Researcher: This site on a seed-plant hexosyltransferase mixes greasy helical side chains with charged ones, beside a strand and loops. How does a nanobody cover the nonpolar surface while satisfying the polar groups?

Target: MNCFGGNDQNDEAKFRNPKFVSLLNHLRFYLPEIHPSLEKVVLLDDDVVVQKDLTVLFSLDLHGNVNGAVETCLEGFHRFYRYLNFSDTRISAKFDPQACGWAIGMNIFDLIAWKRANVTSRYHNWQEQNADRMLWKTGTLPAGLLTFYGLVEPLDRRCMCLV

Starting nanobody: QVQLVESGGGLVQAGGSLRLSCAASGYVSTIYVMGWFRQAPGKEREGVAAMILRTGTTLYADSVKGRFTISRDKGKNTVYLQMDSLKPEDTATYYCAALSVRRGRLLPTQWGQGTQVTVSS

Computed backbone of the complex, before any changes:
Amino acid sequence: MNCFGGNDQNDEAKFRNPKFVSLLNHLRFYLPEIHPSLEKVVLLDDDVVVQKDLTVLFSLDLHGNVNGAVETCLEGFHRFYRYLNFSDTRISAKFDPQACGWAIGMNIFDLIAWKRANVTSRYHNWQEQNADRMLWKTGTLPAGLLTFYGLVEPLDRRCMCLV
Amino acid sequence: QVQLVESGGGLVQAGGSLRLSCAASGYVSTIYVMGWFRQAPGKEREGVAAMILRTGTTLYADSVKGRFTISRDKGKNTVYLQMDSLKPEDTATYYCAALSVRRGRLLPTQWGQGTQVTVSS
């Protein structure tokens, strides 16, 4: 019942191009609709190579949060201001421009907590507000920063050794 | 196993319309997402539209938003792609796909044979 299976490495190589994966990346915001019986999912970006067994990630306690992710603001200086338009009051009134970003290439999602927090509805609301492209231009990470705000469990940085 | 069969391709003038169909058969209870992809000569395959079958939720590539509509037939495992206001750059082989999560990624796991769409100017 996890997201890992199959041994077809040739299919992975065929699907790396940006236009092929762009549509698929937005489907991640619909995981409970796609897989209504799953309780926890490890989701990887298409360019991530798994180097070790990821089973340990399923045992991590997310403490009621929805999104287990490795933060990126200390070593990579990736904070909200890099991705979101803080000149727009819809952003500046609600968010700290210095809030920490997180790496989108590996996420552990608690789908029970996801449904409880109505995460897919939060995603829709931000997409509707961004119809004019004034909050962010493009990309999955900016939408994720807003959608999961307050729902992220910081993972130990050593989790990145698995990928 | 799941089999996907596309139909409805053809030659059409710019500004015209065409409707593609994709019928799924076999072990269809495992299909959660169906999508349309296209590939023009000399280019890489790109995503066009997708539908989550359980809920009817649809997603579109920016290049086709407002012109293309993905829909489904209620009594069958068939999805459609209505293509309006067609442009020469929409010329491609269009593929239907069933998508599943594989190795932590949501990817096409089954493809149709493809149907050619040619838009003349």

Modeller: All structures and binding effects here are computed, not measured. Numbering runs sequentially along each chain, without an antibody scheme. Replacements are always in the binder.

Researcher: Where does V101L, in CDR3, land relative to the start?

Modeller: Above it in predicted binding, so it becomes the best design so far. Both side chains rest on target H35. Leucine's longer reach may improve the fit, though it gains no new partner.

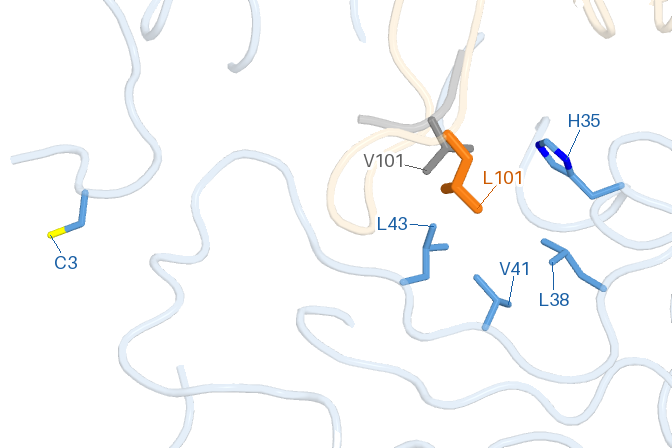
V101L near target H35, V41 and L43, with the old side chain gray, the new one orange and target residues blue. Each close-up shows one of several predicted models, with close polar atoms joined by dashes; some don't hold up in repeat predictions, and the text doesn't count them.

Researcher: Would adding V33Y in CDR1 and I52Y in CDR2 improve our hit?

Modeller: No, a large predicted setback. Both original residues lie against target L27 and I34, with I52 also reaching Y30 and E33. The variant cannot be placed confidently. Two rings may crowd this patch, but neither can be blamed individually.

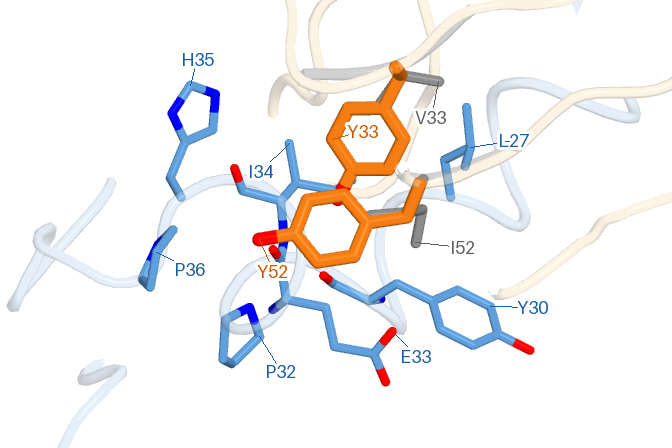
V33Y and I52Y laid onto the earlier pose, near target L27, Y30 and I34.

Researcher: Tell me what T55V with R103Y does to affinity.

Modeller: It lowers predicted affinity sharply. In CDR2, valine still touches target E33 but lacks threonine's hydrogen-bonding hydroxyl. In CDR3, R103 only grazes target F4 and L44, and tyrosine finds no stable partner. The binder shifts. The lost bond is a plausible cause, but is not isolated.

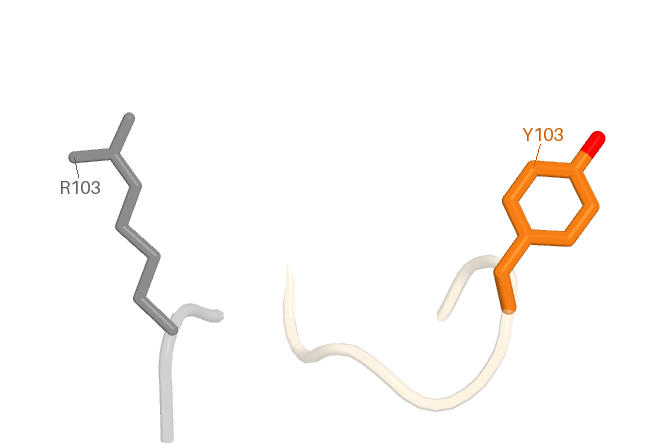
R103Y, with the old binder laid onto the new pose and no target residue close enough to draw.

Researcher: Should I prioritize T55L with L101F?

Modeller: No, expected binding falls steeply. Leucine also gives up the hydrogen bond to target E33. F101 stays on target H35, but binder G104 loses its backbone bond to target L44. Either replacement could be responsible.

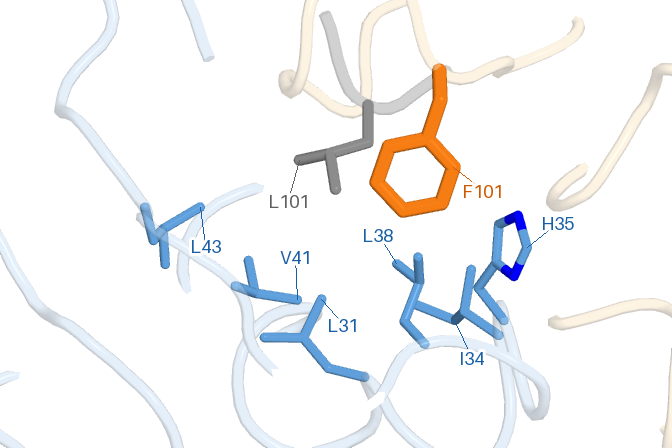
L101F near target L31, H35 and L43.

Researcher: Where does L106M with P108G, both in CDR3, land?

Modeller: Below the best design so far, by prediction. L106 covers target L27 and I34, whereas methionine meets F15 and R16 in a shifted pose. Glycine gives up proline's contact with target F20. Together they may loosen the loop's hold on the helical surface.

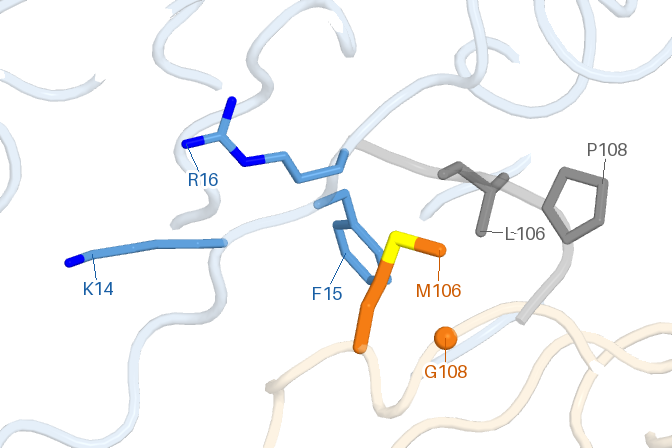
L106M and P108G near target K14, F15 and R16, with the old binder laid onto the new pose.

Researcher: Would switching to Y32F, in CDR1, be an improvement?

Modeller: It is a lateral move in the predictions, so Y32 stays. Phenylalanine keeps contact with target H35 but loses I34. The hydroxyl seems dispensable.

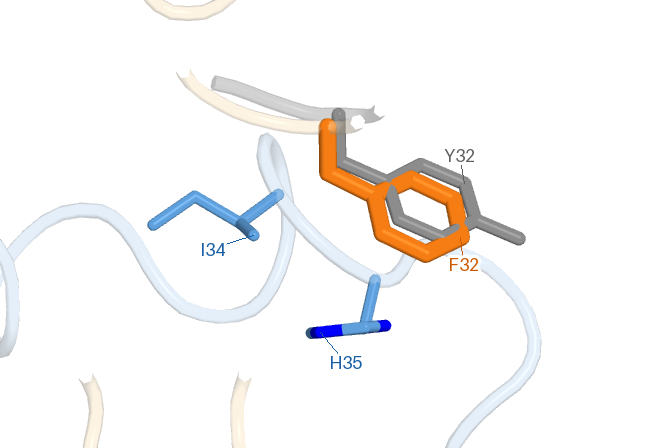
Y32F beside target I34 and H35.

Researcher: What does R105A, in CDR3, do to affinity?

Modeller: It lowers the modelled affinity. Arginine lies along target L44 and hydrogen-bonds to the backbone of D45 and V48. Alanine only brushes L43 and L44, and binder G104's backbone bond also goes. Arginine's length and donor groups probably anchor this stretch.

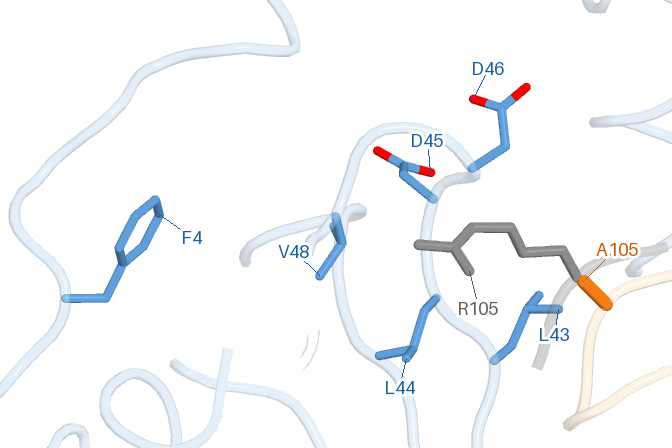
R105A near target L44, D45 and V48.

Researcher: Should I prioritize L59N, in CDR2?

Modeller: No, predicted binding drops heavily. Leucine nestles against target H26, L27 and Y30, while the asparagine variant has no reliable placement. A polar amide likely suits that leucine and those rings poorly.

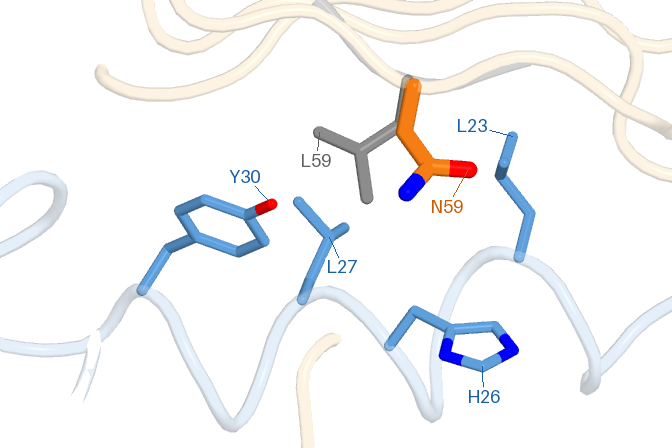
L59N laid onto the earlier pose, near target H26, L27 and Y30.

Researcher: How does I52T compare with the best design so far?

Modeller: It falls below it in computed binding. Isoleucine spans target L27, Y30, E33 and I34, but threonine retains only I34. The smaller, more polar side chain apparently leaves the patch underfilled.

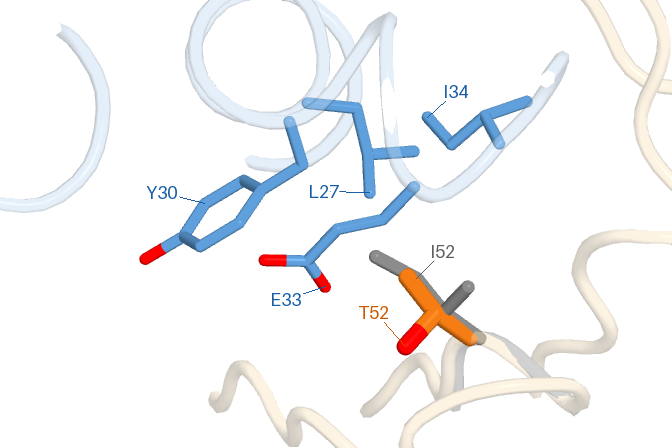
I52T among target L27, Y30, E33 and I34.

Researcher: Would L101F alone improve our hit?

Modeller: No, it is a major predicted setback. The residue leaves target H35 for R28 and L43, and the binder shifts, separating its V33 from target L27. The ring may fit the original pose poorly. It could also account for the earlier loss alongside T55L.

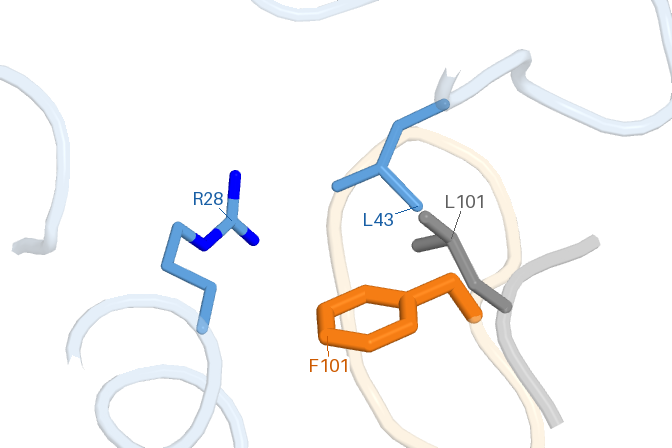
L101F near target R28 and L43, with the old binder laid onto the new pose.

Researcher: Tell me what S100D, in CDR3, does to affinity.

Modeller: It raises predicted affinity and joins V101L in the best design so far. Serine has no lasting target contact, while aspartate hydrogen-bonds to H35. Binder L101 loses H35, but L106 gains target R28 and L31. The carboxylate, a good acceptor for histidine, may help position the loop.

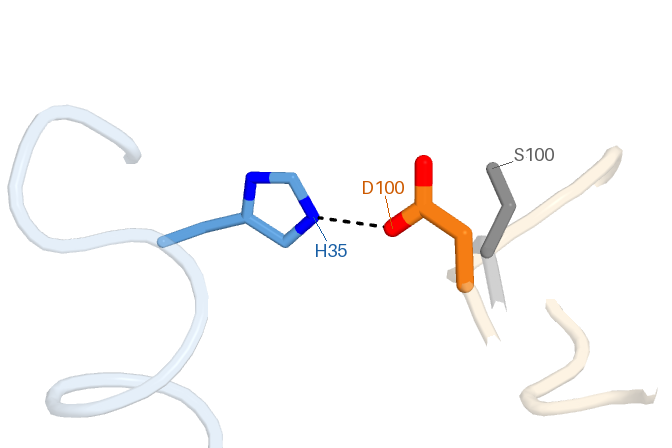
S100D beside target H35.

Researcher: Should I prioritize L106I?

Modeller: No particular reason, as expected binding is about the same, so L106 stays. Isoleucine keeps target L27 but loses R28 and L31, suggesting those outer contacts add little.

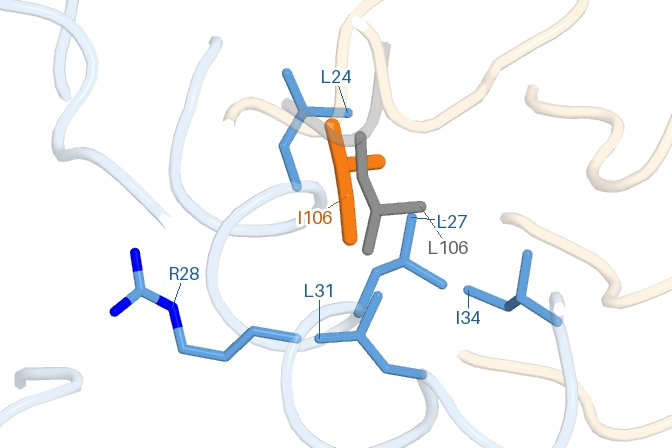
L106I near target L27, R28 and L31.

Researcher: Where does R103K land?

Modeller: On par in the predictions, and we keep R103. Both residues are positively charged and only skim target L44, so there seems little to gain or lose.

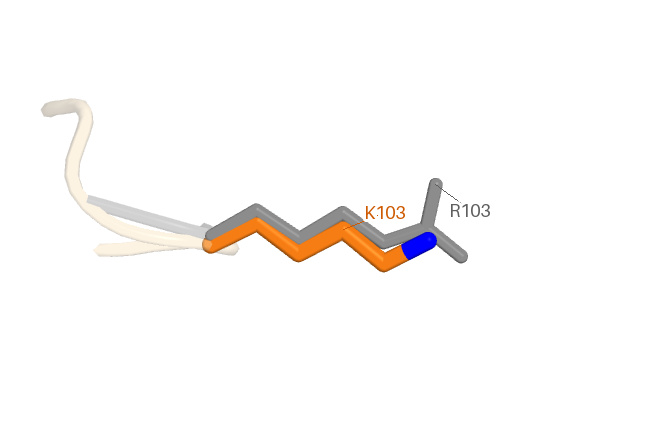
R103K, with no target residue close enough to draw.

Researcher: Would I52L with L106N give us a better hit?

Modeller: No, a predicted setback. L52 retains target L27, Y30 and E33 but loses I34, while N106 keeps only L27. The pose shifts, and binder G47 loses its backbone bond to target K19. Altered branching, added polarity or both may be responsible.

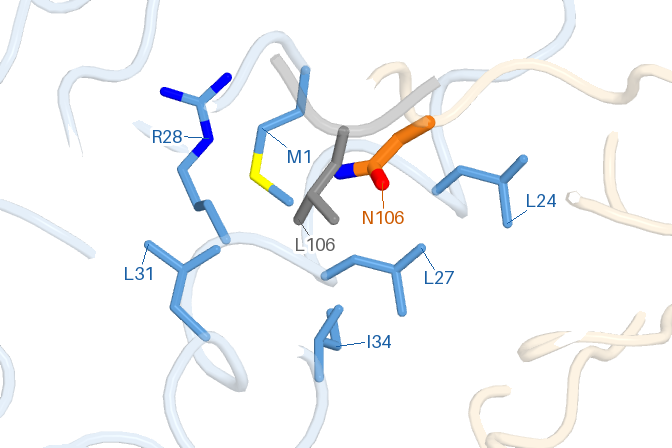
L106N near target L27, R28 and L31.

Researcher: What does Y32P with L99I do to affinity?

Modeller: It raises computed affinity, and both enter the best design so far. Proline keeps target I34 and lets go of H35. In CDR3, I99 adds target L27 to leucine's contact with L24, and binder F37 and P108 also gain L24. Fuller nonpolar packing may explain it, but the credit belongs to the pair.

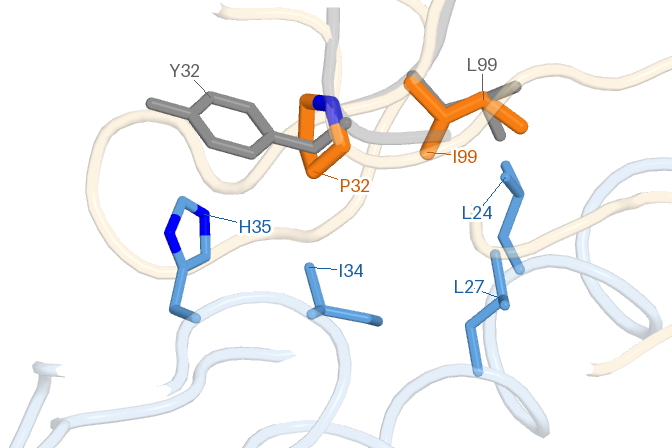
Y32P and L99I near target L24, L27, I34 and H35.

Researcher: Should I prioritize V33R with I52L?

Modeller: No, predicted binding falls drastically. The original pair covers target L27 and I34, and the variant has no dependable pose. Burying a long, charged arginine there could be costly, though I52L may contribute.

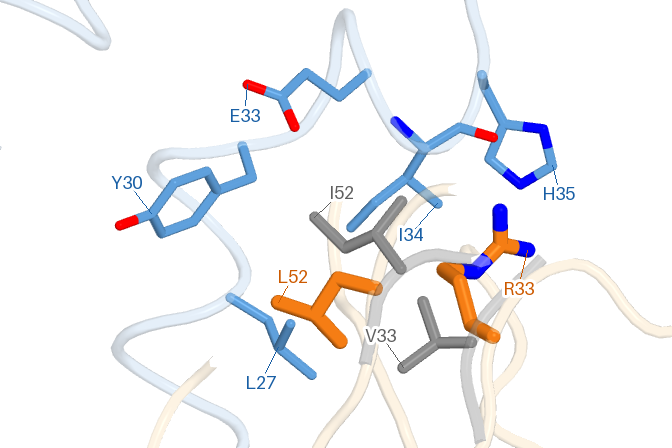
V33R and I52L laid onto the earlier pose, near target L27, Y30 and I34.

Researcher: Where does P32K with T55H land?

Modeller: Level with the best design so far in predicted binding, so neither is kept. Lysine adds target H35 to proline's contact with I34. H55 still hydrogen-bonds to target E33, now through a backbone interaction, while binder R54 loses its bond there. Gains and losses may cancel.

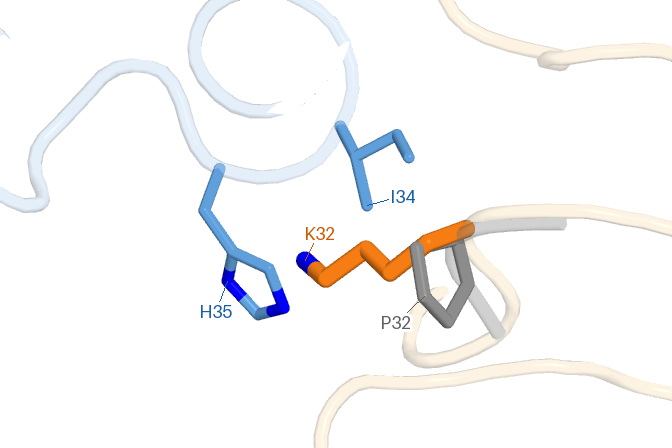
P32K beside target I34 and H35.

Researcher: Would L101W improve our hit?

Modeller: No, a modelled setback. Tryptophan keeps target H35 and adds L31, V41, V42 and L43, while binder L106 loses target R28. The contacts do not readily explain the drop. Neither aromatic matches leucine here, but size alone is no explanation, since the smaller phenylalanine suffers the larger loss.

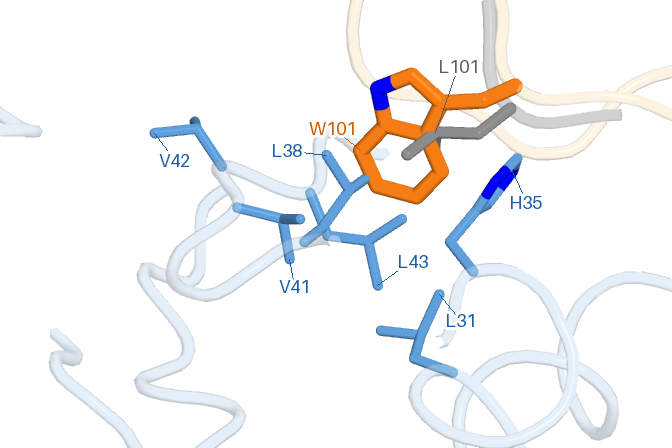
L101W among target L31, H35, V41, V42 and L43.

Researcher: Which design is best overall?

Modeller: The one carrying Y32P, L99I, S100D and V101L. Its predicted binding is far better than the start's, with a confidently modelled interface.

Final nanobody: QVQLVESGGGLVQAGGSLRLSCAASGYVSTIPVMGWFRQAPGKEREGVAAMILRTGTTLYADSVKGRFTISRDKGKNTVYLQMDSLKPEDTATYYCAAIDLRRGRLLPTQWGQGTQVTVSS

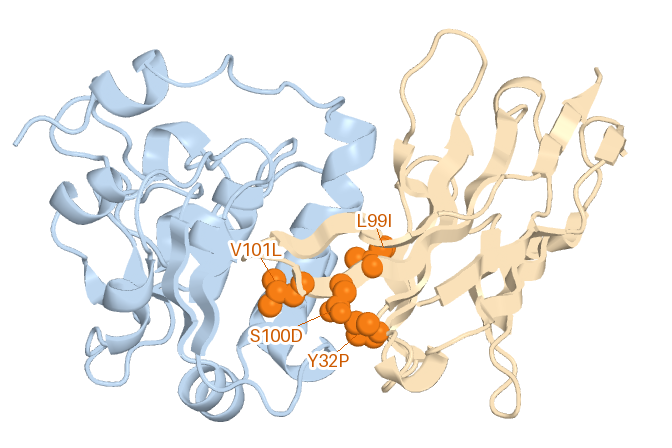
The final complex, with the target pale blue, the binder pale orange and side chains differing from the start as orange spheres.

Researcher: What does this target want from a binder?

Modeller: The predictions favor compact nonpolar side chains over its helical surface. Binder V33, I52, L59, I99 and L106 converge on target L27, while framework F37 and W111, with P108, cover target F20. Around that core they favor well-placed polar groups: binder D100 for target H35, R105 for the backbone of D45 and V48, and G104's backbone for L44. Hydrogen bonds from binder T55 and T57 to target E33 also appear in the best design. Leucine is preferred at binder position 101, while 32, 103 and 106 tolerate conservative replacements.

The predictions argue against aromatics at 101, threonine at 52, asparagine at 59 and trimming R105. On evidence from paired replacements only, they also discourage bulky or charged residues at 33 and purely nonpolar ones at 55.